# Nanobody variants against an Alistipes thioredoxin domain-containing protein

The target was a thioredoxin domain-containing protein from Alistipes.

Target sequence: MKRLLLLVAAAAFAACGNNPRKTVADRQQDDCVEVLCFYGAKRCATCIAIETGVKEVVETDFAGQVGAGEVYFRIIDIAKPENEALADRYEVTWSALLLNKWRDGKETVTDLTQFAFANARTNPEQFKAELCAEIRKQLGE

Starting nanobody, numbered sequentially: QLQLVESGGGLVQAGGSMRLSCAASRNIKGFIVGWHRQAPGKQRELVAKIYDDSTDYADSVKGRFTISRDNTKNTVYLQMNSLKVEDTAVYYCAAGVTDDDFSYWGQGTQVTVSS

Folding the sequences together gives this model.
Amino acid sequence: MKRLLLLVAAAAFAACGNNPRKTVADRQQDDCVEVLCFYGAKRCATCIAIETGVKEVVETDFAGQVGAGEVYFRIIDIAKPENEALADRYEVTWSALLLNKWRDGKETVTDLTQFAFANARTNPEQFKAELCAEIRKQLGE
Amino acid sequence: QLQLVESGGGLVQAGGSMRLSCAASRNIKGFIVGWHRQAPGKQRELVAKIYDDSTDYADSVKGRFTISRDNTKNTVYLQMNSLKVEDTAVYYCAAGVTDDDFSYWGQGTQVTVSS
Repeated sequence: MKRLLLLVAAAAFAACGNNPRKTVADRQQDDCVEVLCFYGAKRCATCIAIETGVKEVVETDFAGQVGAGEVYFRIIDIAKPENEALADRYEVTWSALLLNKWRDGKETVTDLTQFAFANARTNPEQFKAELCAEIRKQLGE
Repeated sequence: QLQLVESGGGLVQAGGSMRLSCAASRNIKGFIVGWHRQAPGKQRELVAKIYDDSTDYADSVKGRFTISRDNTKNTVYLQMNSLKVEDTAVYYCAAGVTDDDFSYWGQGTQVTVSS
């Protein structure tokens, strides 16, 4: 369910005298793969299992790429007001797991939420193996 | 495996300044790096963290402490100004891929602020 409430006004540096209200985060990254883990105000057992599995994969299988700035793991609490614009950018309204590939200033989002909820708690080794493989694919390996 | 080594601690008079260094054994660009401290008889607390160009500070040190990073030297710094006796603690450098659960820790460096 996408919720882009109220006024969304794009404000360029050539301001038109409007009083725009930004609801979408401005972001730019060098080429990398971001592992974006969004959670709501209440973290369920499955949400915890997803974060645990992702943390393990990123730290053990991609420590070199993390150090080089080629892989990032970002955990976002969507209940916090400061994260509303970021959640709106990726059209997230509840718990989600996304891979976000940056290349030449452009994003390609892969939504892994359904896969993560189906596997992270009940099939954690399969969850980690397939997550690892997908991250490697997006790094061009 | 990531190893962290703190340096720069010691004795300083209240009102003084001190800079701590955290040397990492490898590149740390994508890691979240934080300085924590533990005063005698108290729980360990996050003092400052840096992730990309974003920094965050405990209320008790805002305006006095500055965290910074030099990725060419794999080093994170904590500049501590206007030091107070209550800043006395063992200071730890930590790194991880998550905000609230750092997996790599240094051994700590003592900072003692005398009145």

All structures and binding effects here were computed, and would need confirming by experiment.

## The CDR1 and CDR3 loops

The first variant changed binder Gly30 to His, Phe31 to Leu and Asp101 to Glu, for a large predicted loss against the starting template. In CDR1, Gly30 had formed a backbone hydrogen bond with target Val66, and Phe31 had rested against target Val66 and Gly67. In CDR3, Asp101 had made a salt bridge to target Lys55. The variant could not be placed reliably, and no single change could be blamed.

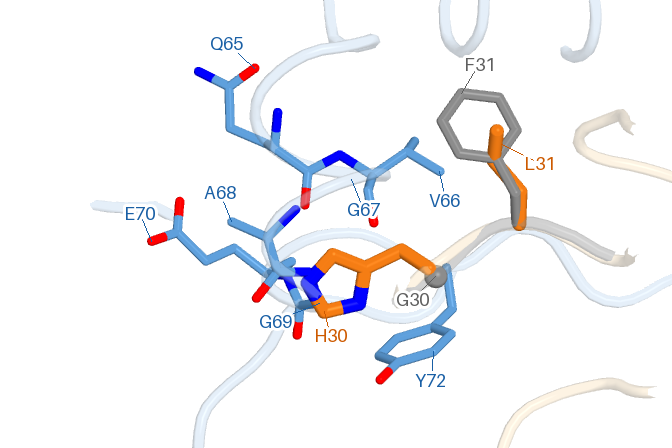
Gly30 to His and Phe31 to Leu overlaid on the template's pose near target Val66 and Gly67, with old side chains gray, new ones orange and target residues blue. Here and below, any dashes link polar atoms that lie close in one sampled model; the discussion ignores those that don't recur across predictions.

Arg26 to Trp, Asp101 to Glu and Tyr104 to Asn together were expected to hurt. Binder Arg26 had only grazed target Ala63 and Gly64, as Tyr104 had target Glu59. Glutamate kept the charge at position 101 on a longer side chain, but without a dependable pose the cause stayed open.

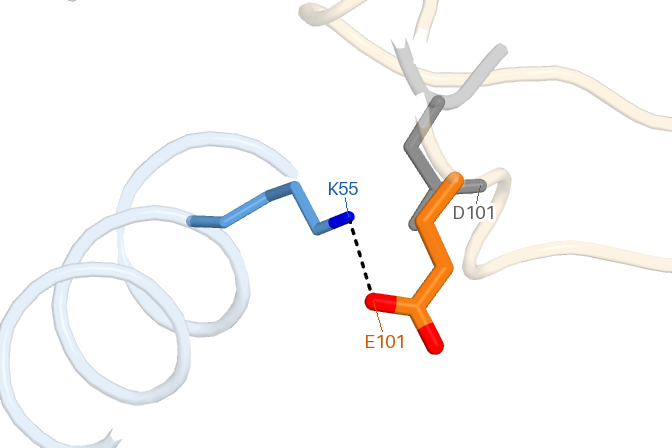
Asp101 to Glu, with target Lys55.

Combining Phe31 to Leu, Thr98 to Asp and Ser103 to Asn gave a large predicted loss. Binder Thr98 had lain against target Lys55, Phe73 and Ile75, while Ser103 had hydrogen-bonded to target Lys55 and Glu59. A carboxylate may have suited the hydrophobic Phe73 and Ile75 poorly, though it was not tested alone and the new contacts were uncertain.

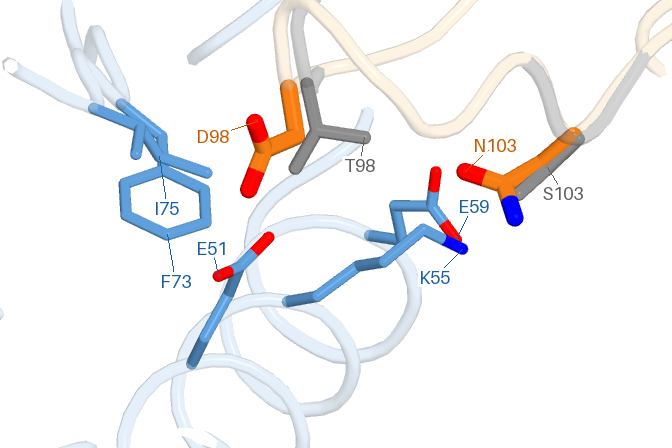
Thr98 to Asp and Ser103 to Asn on the template's pose, near target Lys55, Glu59, Phe73 and Ile75.

Lys29 to Asp alone was expected to hurt badly. This CDR1 lysine had contacted target Ala68 and Gly69 while its backbone bonded to that of target Gly67. Aspartate both shortened the side chain and reversed its charge, and no convincing complex emerged.

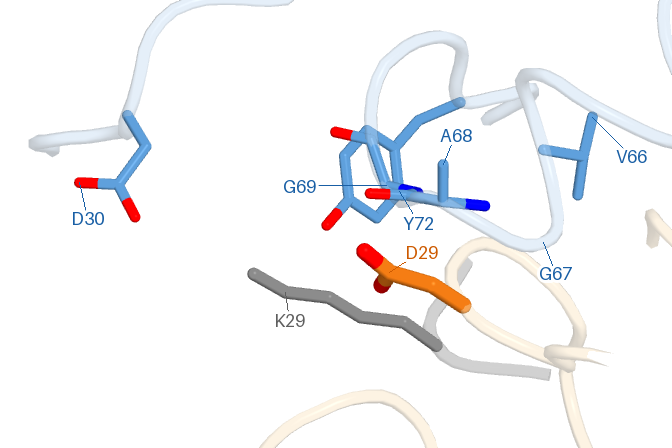
Lys29 to Asp on the template's pose, near target Asp30, Gly67, Ala68 and Gly69.

Lys29 to Ser also brought a large predicted loss, again with an uncertain pose. Serine is neutral, so an added negative charge could not explain both results. Lysine's own length or positive charge probably mattered.

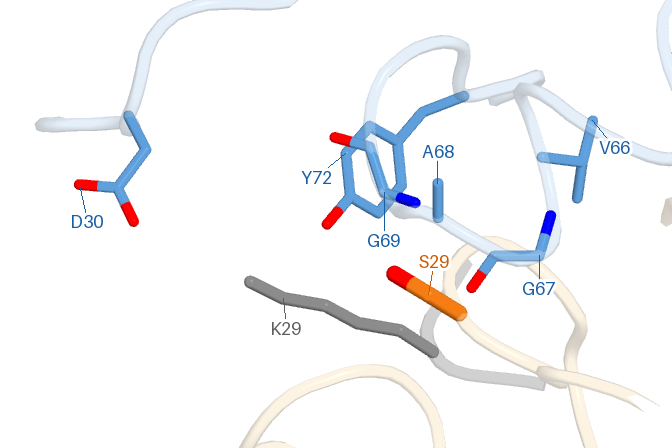
Lys29 to Ser on the template's pose, near target Asp30, Gly67, Ala68 and Gly69.

Changing Gly96 to Leu in CDR3 produced a large predicted loss. The glycine had only brushed target Glu59, too little to explain the result, and the variant lacked a reliable pose. The loop may have needed glycine's flexibility, or had no room for a side chain.

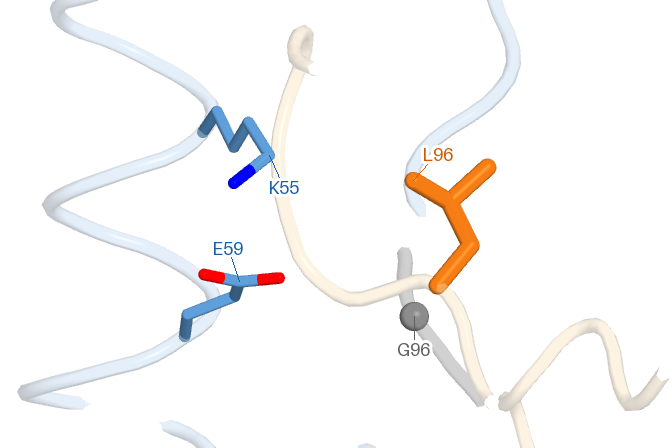
Gly96 to Leu on the template's pose, near target Lys55 and Glu59.

A variant with Arg26 to Met, Val97 to Asp and Thr98 to Tyr was expected to hurt severely. Binder Val97 had nestled among target Lys55, Val58, Glu59, Val66 and Phe73. Burying an acid among hydrophobic residues and beside a glutamate would plausibly be costly, but the pose was unresolved and the other changes may have contributed.

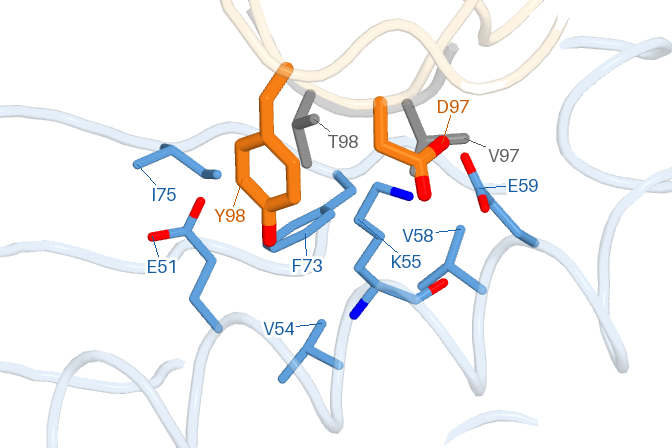
Val97 to Asp and Thr98 to Tyr on the template's pose, near target Lys55, Val58, Glu59 and Phe73.

Gly30 to Ala, Gly96 to Asn and Thr98 to Phe together led to a large predicted loss. Each added bulk where a small residue had met the target, so crowding was a possible cause, though no trustworthy pose was available to show it. The starting design remained the template.

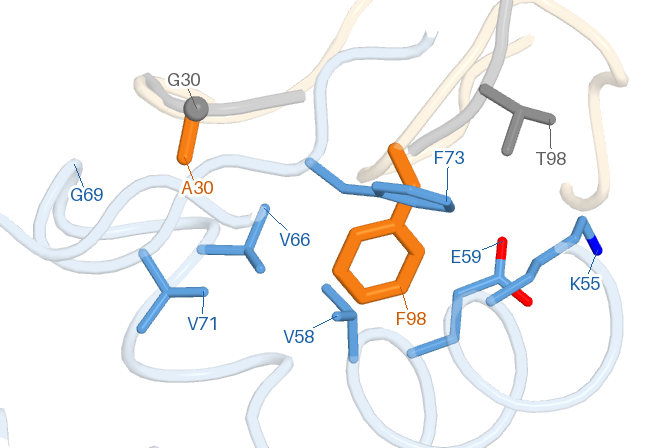
Thr98 to Phe and Gly30 to Ala on the template's pose, near target Lys55, Val66 and Phe73.

## CDR2 and the target strand

Asp52 to Ile gave a large predicted gain and became the template. The aspartate had formed a salt bridge with target Arg74, whereas isoleucine sat against target Tyr72. Binder Tyr51 also lost its hydrogen bond to Arg74. Hydrophobic contact with the tyrosine apparently outweighed both polar interactions, perhaps because exposed charged groups are already well satisfied by water.

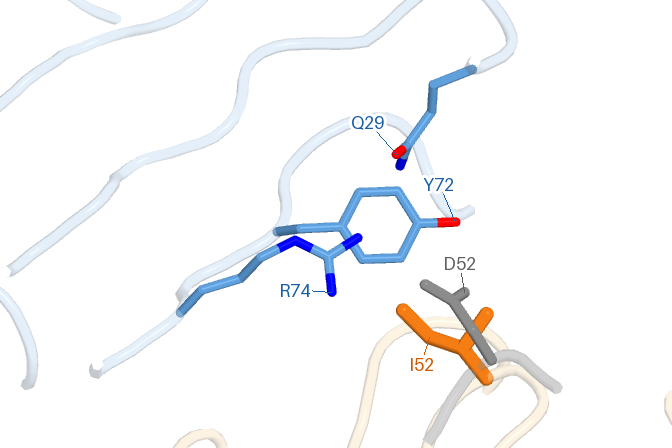
Asp52 to Ile, with target Gln29, Tyr72 and Arg74.

## Along the target's helical surface

On this template, Phe31 to Gly was expected to hurt greatly. The binder's ring had covered target Ala63, Val66 and Gly67, and without it the complex could not be modelled with confidence. Glycine offered no replacement surface and may also have loosened CDR1.

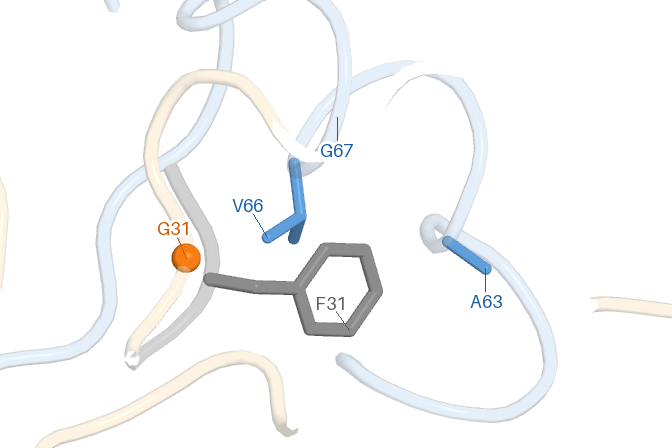
Phe31 to Gly on the template's pose, near target Ala63, Val66 and Gly67.

Ser103 to Leu left predicted binding about the same and was not kept. Hydrogen bonds to target Lys55 and Glu59 gave way to packing against Glu59. Elsewhere, binder Asn27 gained contact with target Ala68, while binder Asp101 came near the like-charged Glu59. These effects may have roughly cancelled.

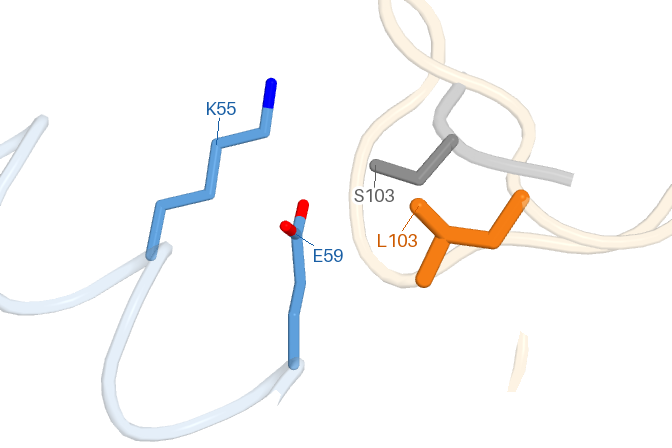
Ser103 to Leu, with target Lys55 and Glu59.

## Around target Gly67 and the neighbouring strand

Asn27 to Val, Thr98 to Val and Asp100 to Pro were together expected to help, and all were carried forward. Binder Val27 touched target Gly67, as asparagine had. Val98, shaped like threonine but with a methyl replacing the hydroxyl, kept target Phe73 and Ile75 and exchanged Lys55 for Arg74. Pro100 made no steady contact but removed an acid close to target Glu51. Binder Tyr51 and Val97 lost their packing with target Tyr72 and Phe73, respectively. A better hydrophobic match or reduced repulsion could each have contributed.

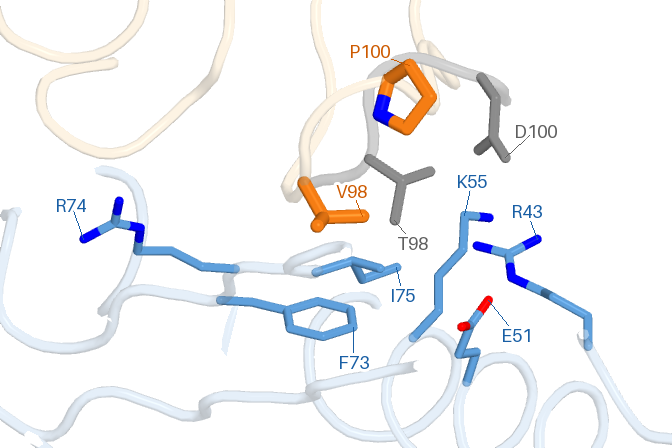
Thr98 to Val and Asp100 to Pro, with target Glu51, Lys55, Phe73, Arg74 and Ile75.

Returning Val27 to Asn yielded a predicted gain and set the next template. Asparagine kept the contact with target Gly67 and added a hydrogen bond to its backbone, which valine's side chain cannot make. This suggested that the preceding gain had come from position 98, position 100 or both.

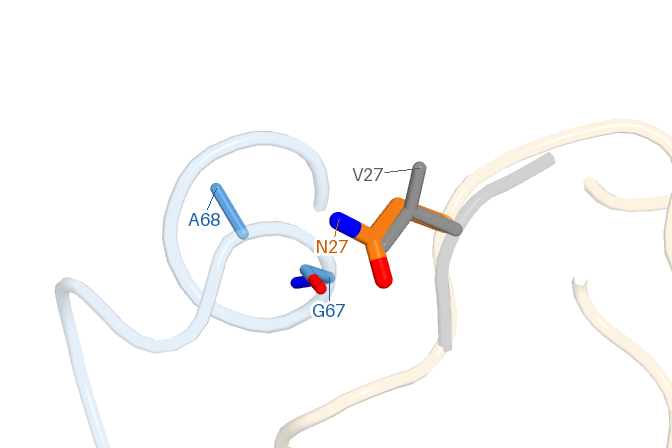
Val27 to Asn, with target Gly67 and Ala68.

Phe31 to Tyr made no appreciable difference to predicted binding, so phenylalanine stayed. The ring still lay against target Val66 and Gly67, and tyrosine added a hydrogen bond to the backbone of target Ala63. That bond may only have repaid the cost of taking the hydroxyl out of water.

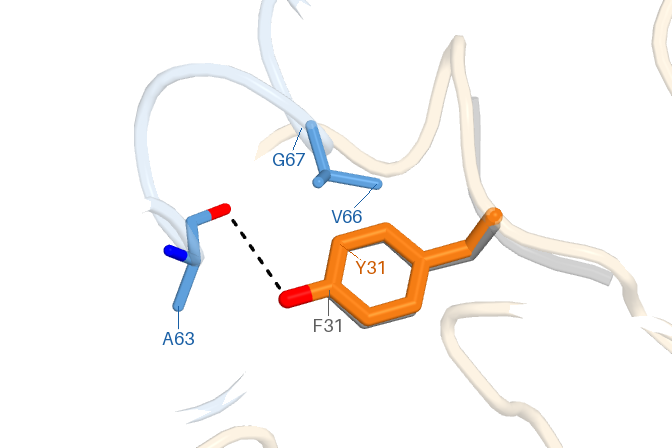
Phe31 to Tyr, with target Ala63, Val66 and Gly67.

Val98 to Tyr was expected to hurt and was dropped. Tyrosine retained target Phe73 and Ile75 but touched Lys55 instead of Arg74. Binder Asp101 traded packing against target Lys55 for a salt bridge with it, and also approached the acidic target Glu59. The larger ring may have pushed CDR3 into a poorer arrangement.

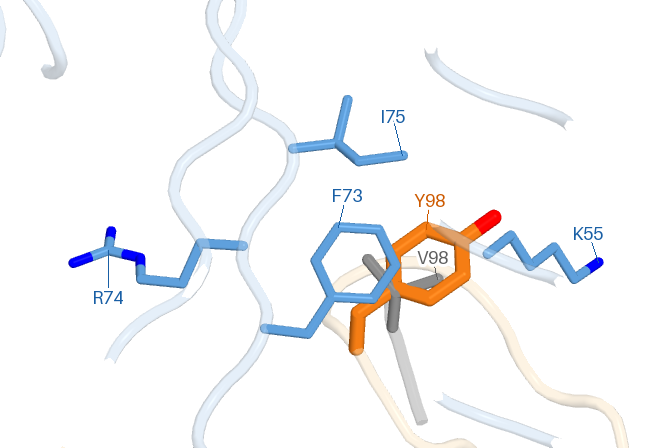
Val98 to Tyr, with target Lys55, Phe73, Arg74 and Ile75.

With Lys29 to Tyr came a large predicted loss. The backbone bond to target Gly67 and the contact with Gly69 survived, but that with Ala68 did not. Binder Val98 lost target Arg74, while binder Tyr51 gained a hydrogen bond to it and Asp101 a salt bridge to target Lys55. These mixed shifts did not readily explain so large an effect, though it again suggested a need for lysine's shape or charge.

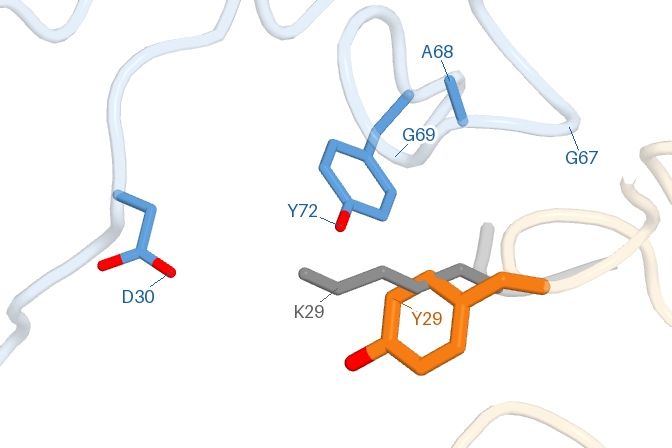
Lys29 to Tyr, with target Asp30, Gly67, Ala68 and Gly69.

## The interface as a whole

The best design was the template set by Val27 to Asn. It differed from the start by Asp52 to Ile, Thr98 to Val and Asp100 to Pro, with a large predicted gain overall and a confidently modelled interface.

Final sequence: QLQLVESGGGLVQAGGSMRLSCAASRNIKGFIVGWHRQAPGKQRELVAKIYIDSTDYADSVKGRFTISRDNTKNTVYLQMNSLKVEDTAVYYCAAGVVDPDFSYWGQGTQVTVSS

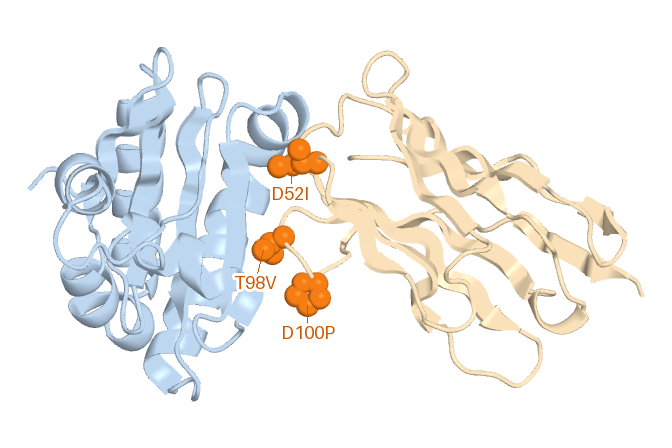
The final complex, with the target pale blue, the binder pale orange and side chains differing from the start as orange spheres.

The predictions favored a CDR1 that hydrogen-bonded to the target backbone at Val66 and Gly67, through binder Asn27, Lys29 and Gly30. Asparagine was preferred to valine at 27, and lysine to every replacement tried at 29. Position 31 accepted either phenylalanine or tyrosine.

They also favored branched hydrophobic side chains: Ile52 against target Tyr72, Val97 against target Val58, Glu59 and Val66, and Val98 along target Phe73 to Ile75. Support was most direct for Ile52, since the benefit of Val98 was never separated from that of Pro100, and Val97 was never changed alone. Binder Asp101 and Ser103 met target Lys55 and Glu59, with leucine also tolerated at 103.

The predictions argued against stripping the ring from binder position 31, adding bulk at Gly96 or placing a large aromatic at 98. Enlarging Gly30 and having an acid at 97, 98 or 100 also looked unfavorable, though only in variants that carried several changes.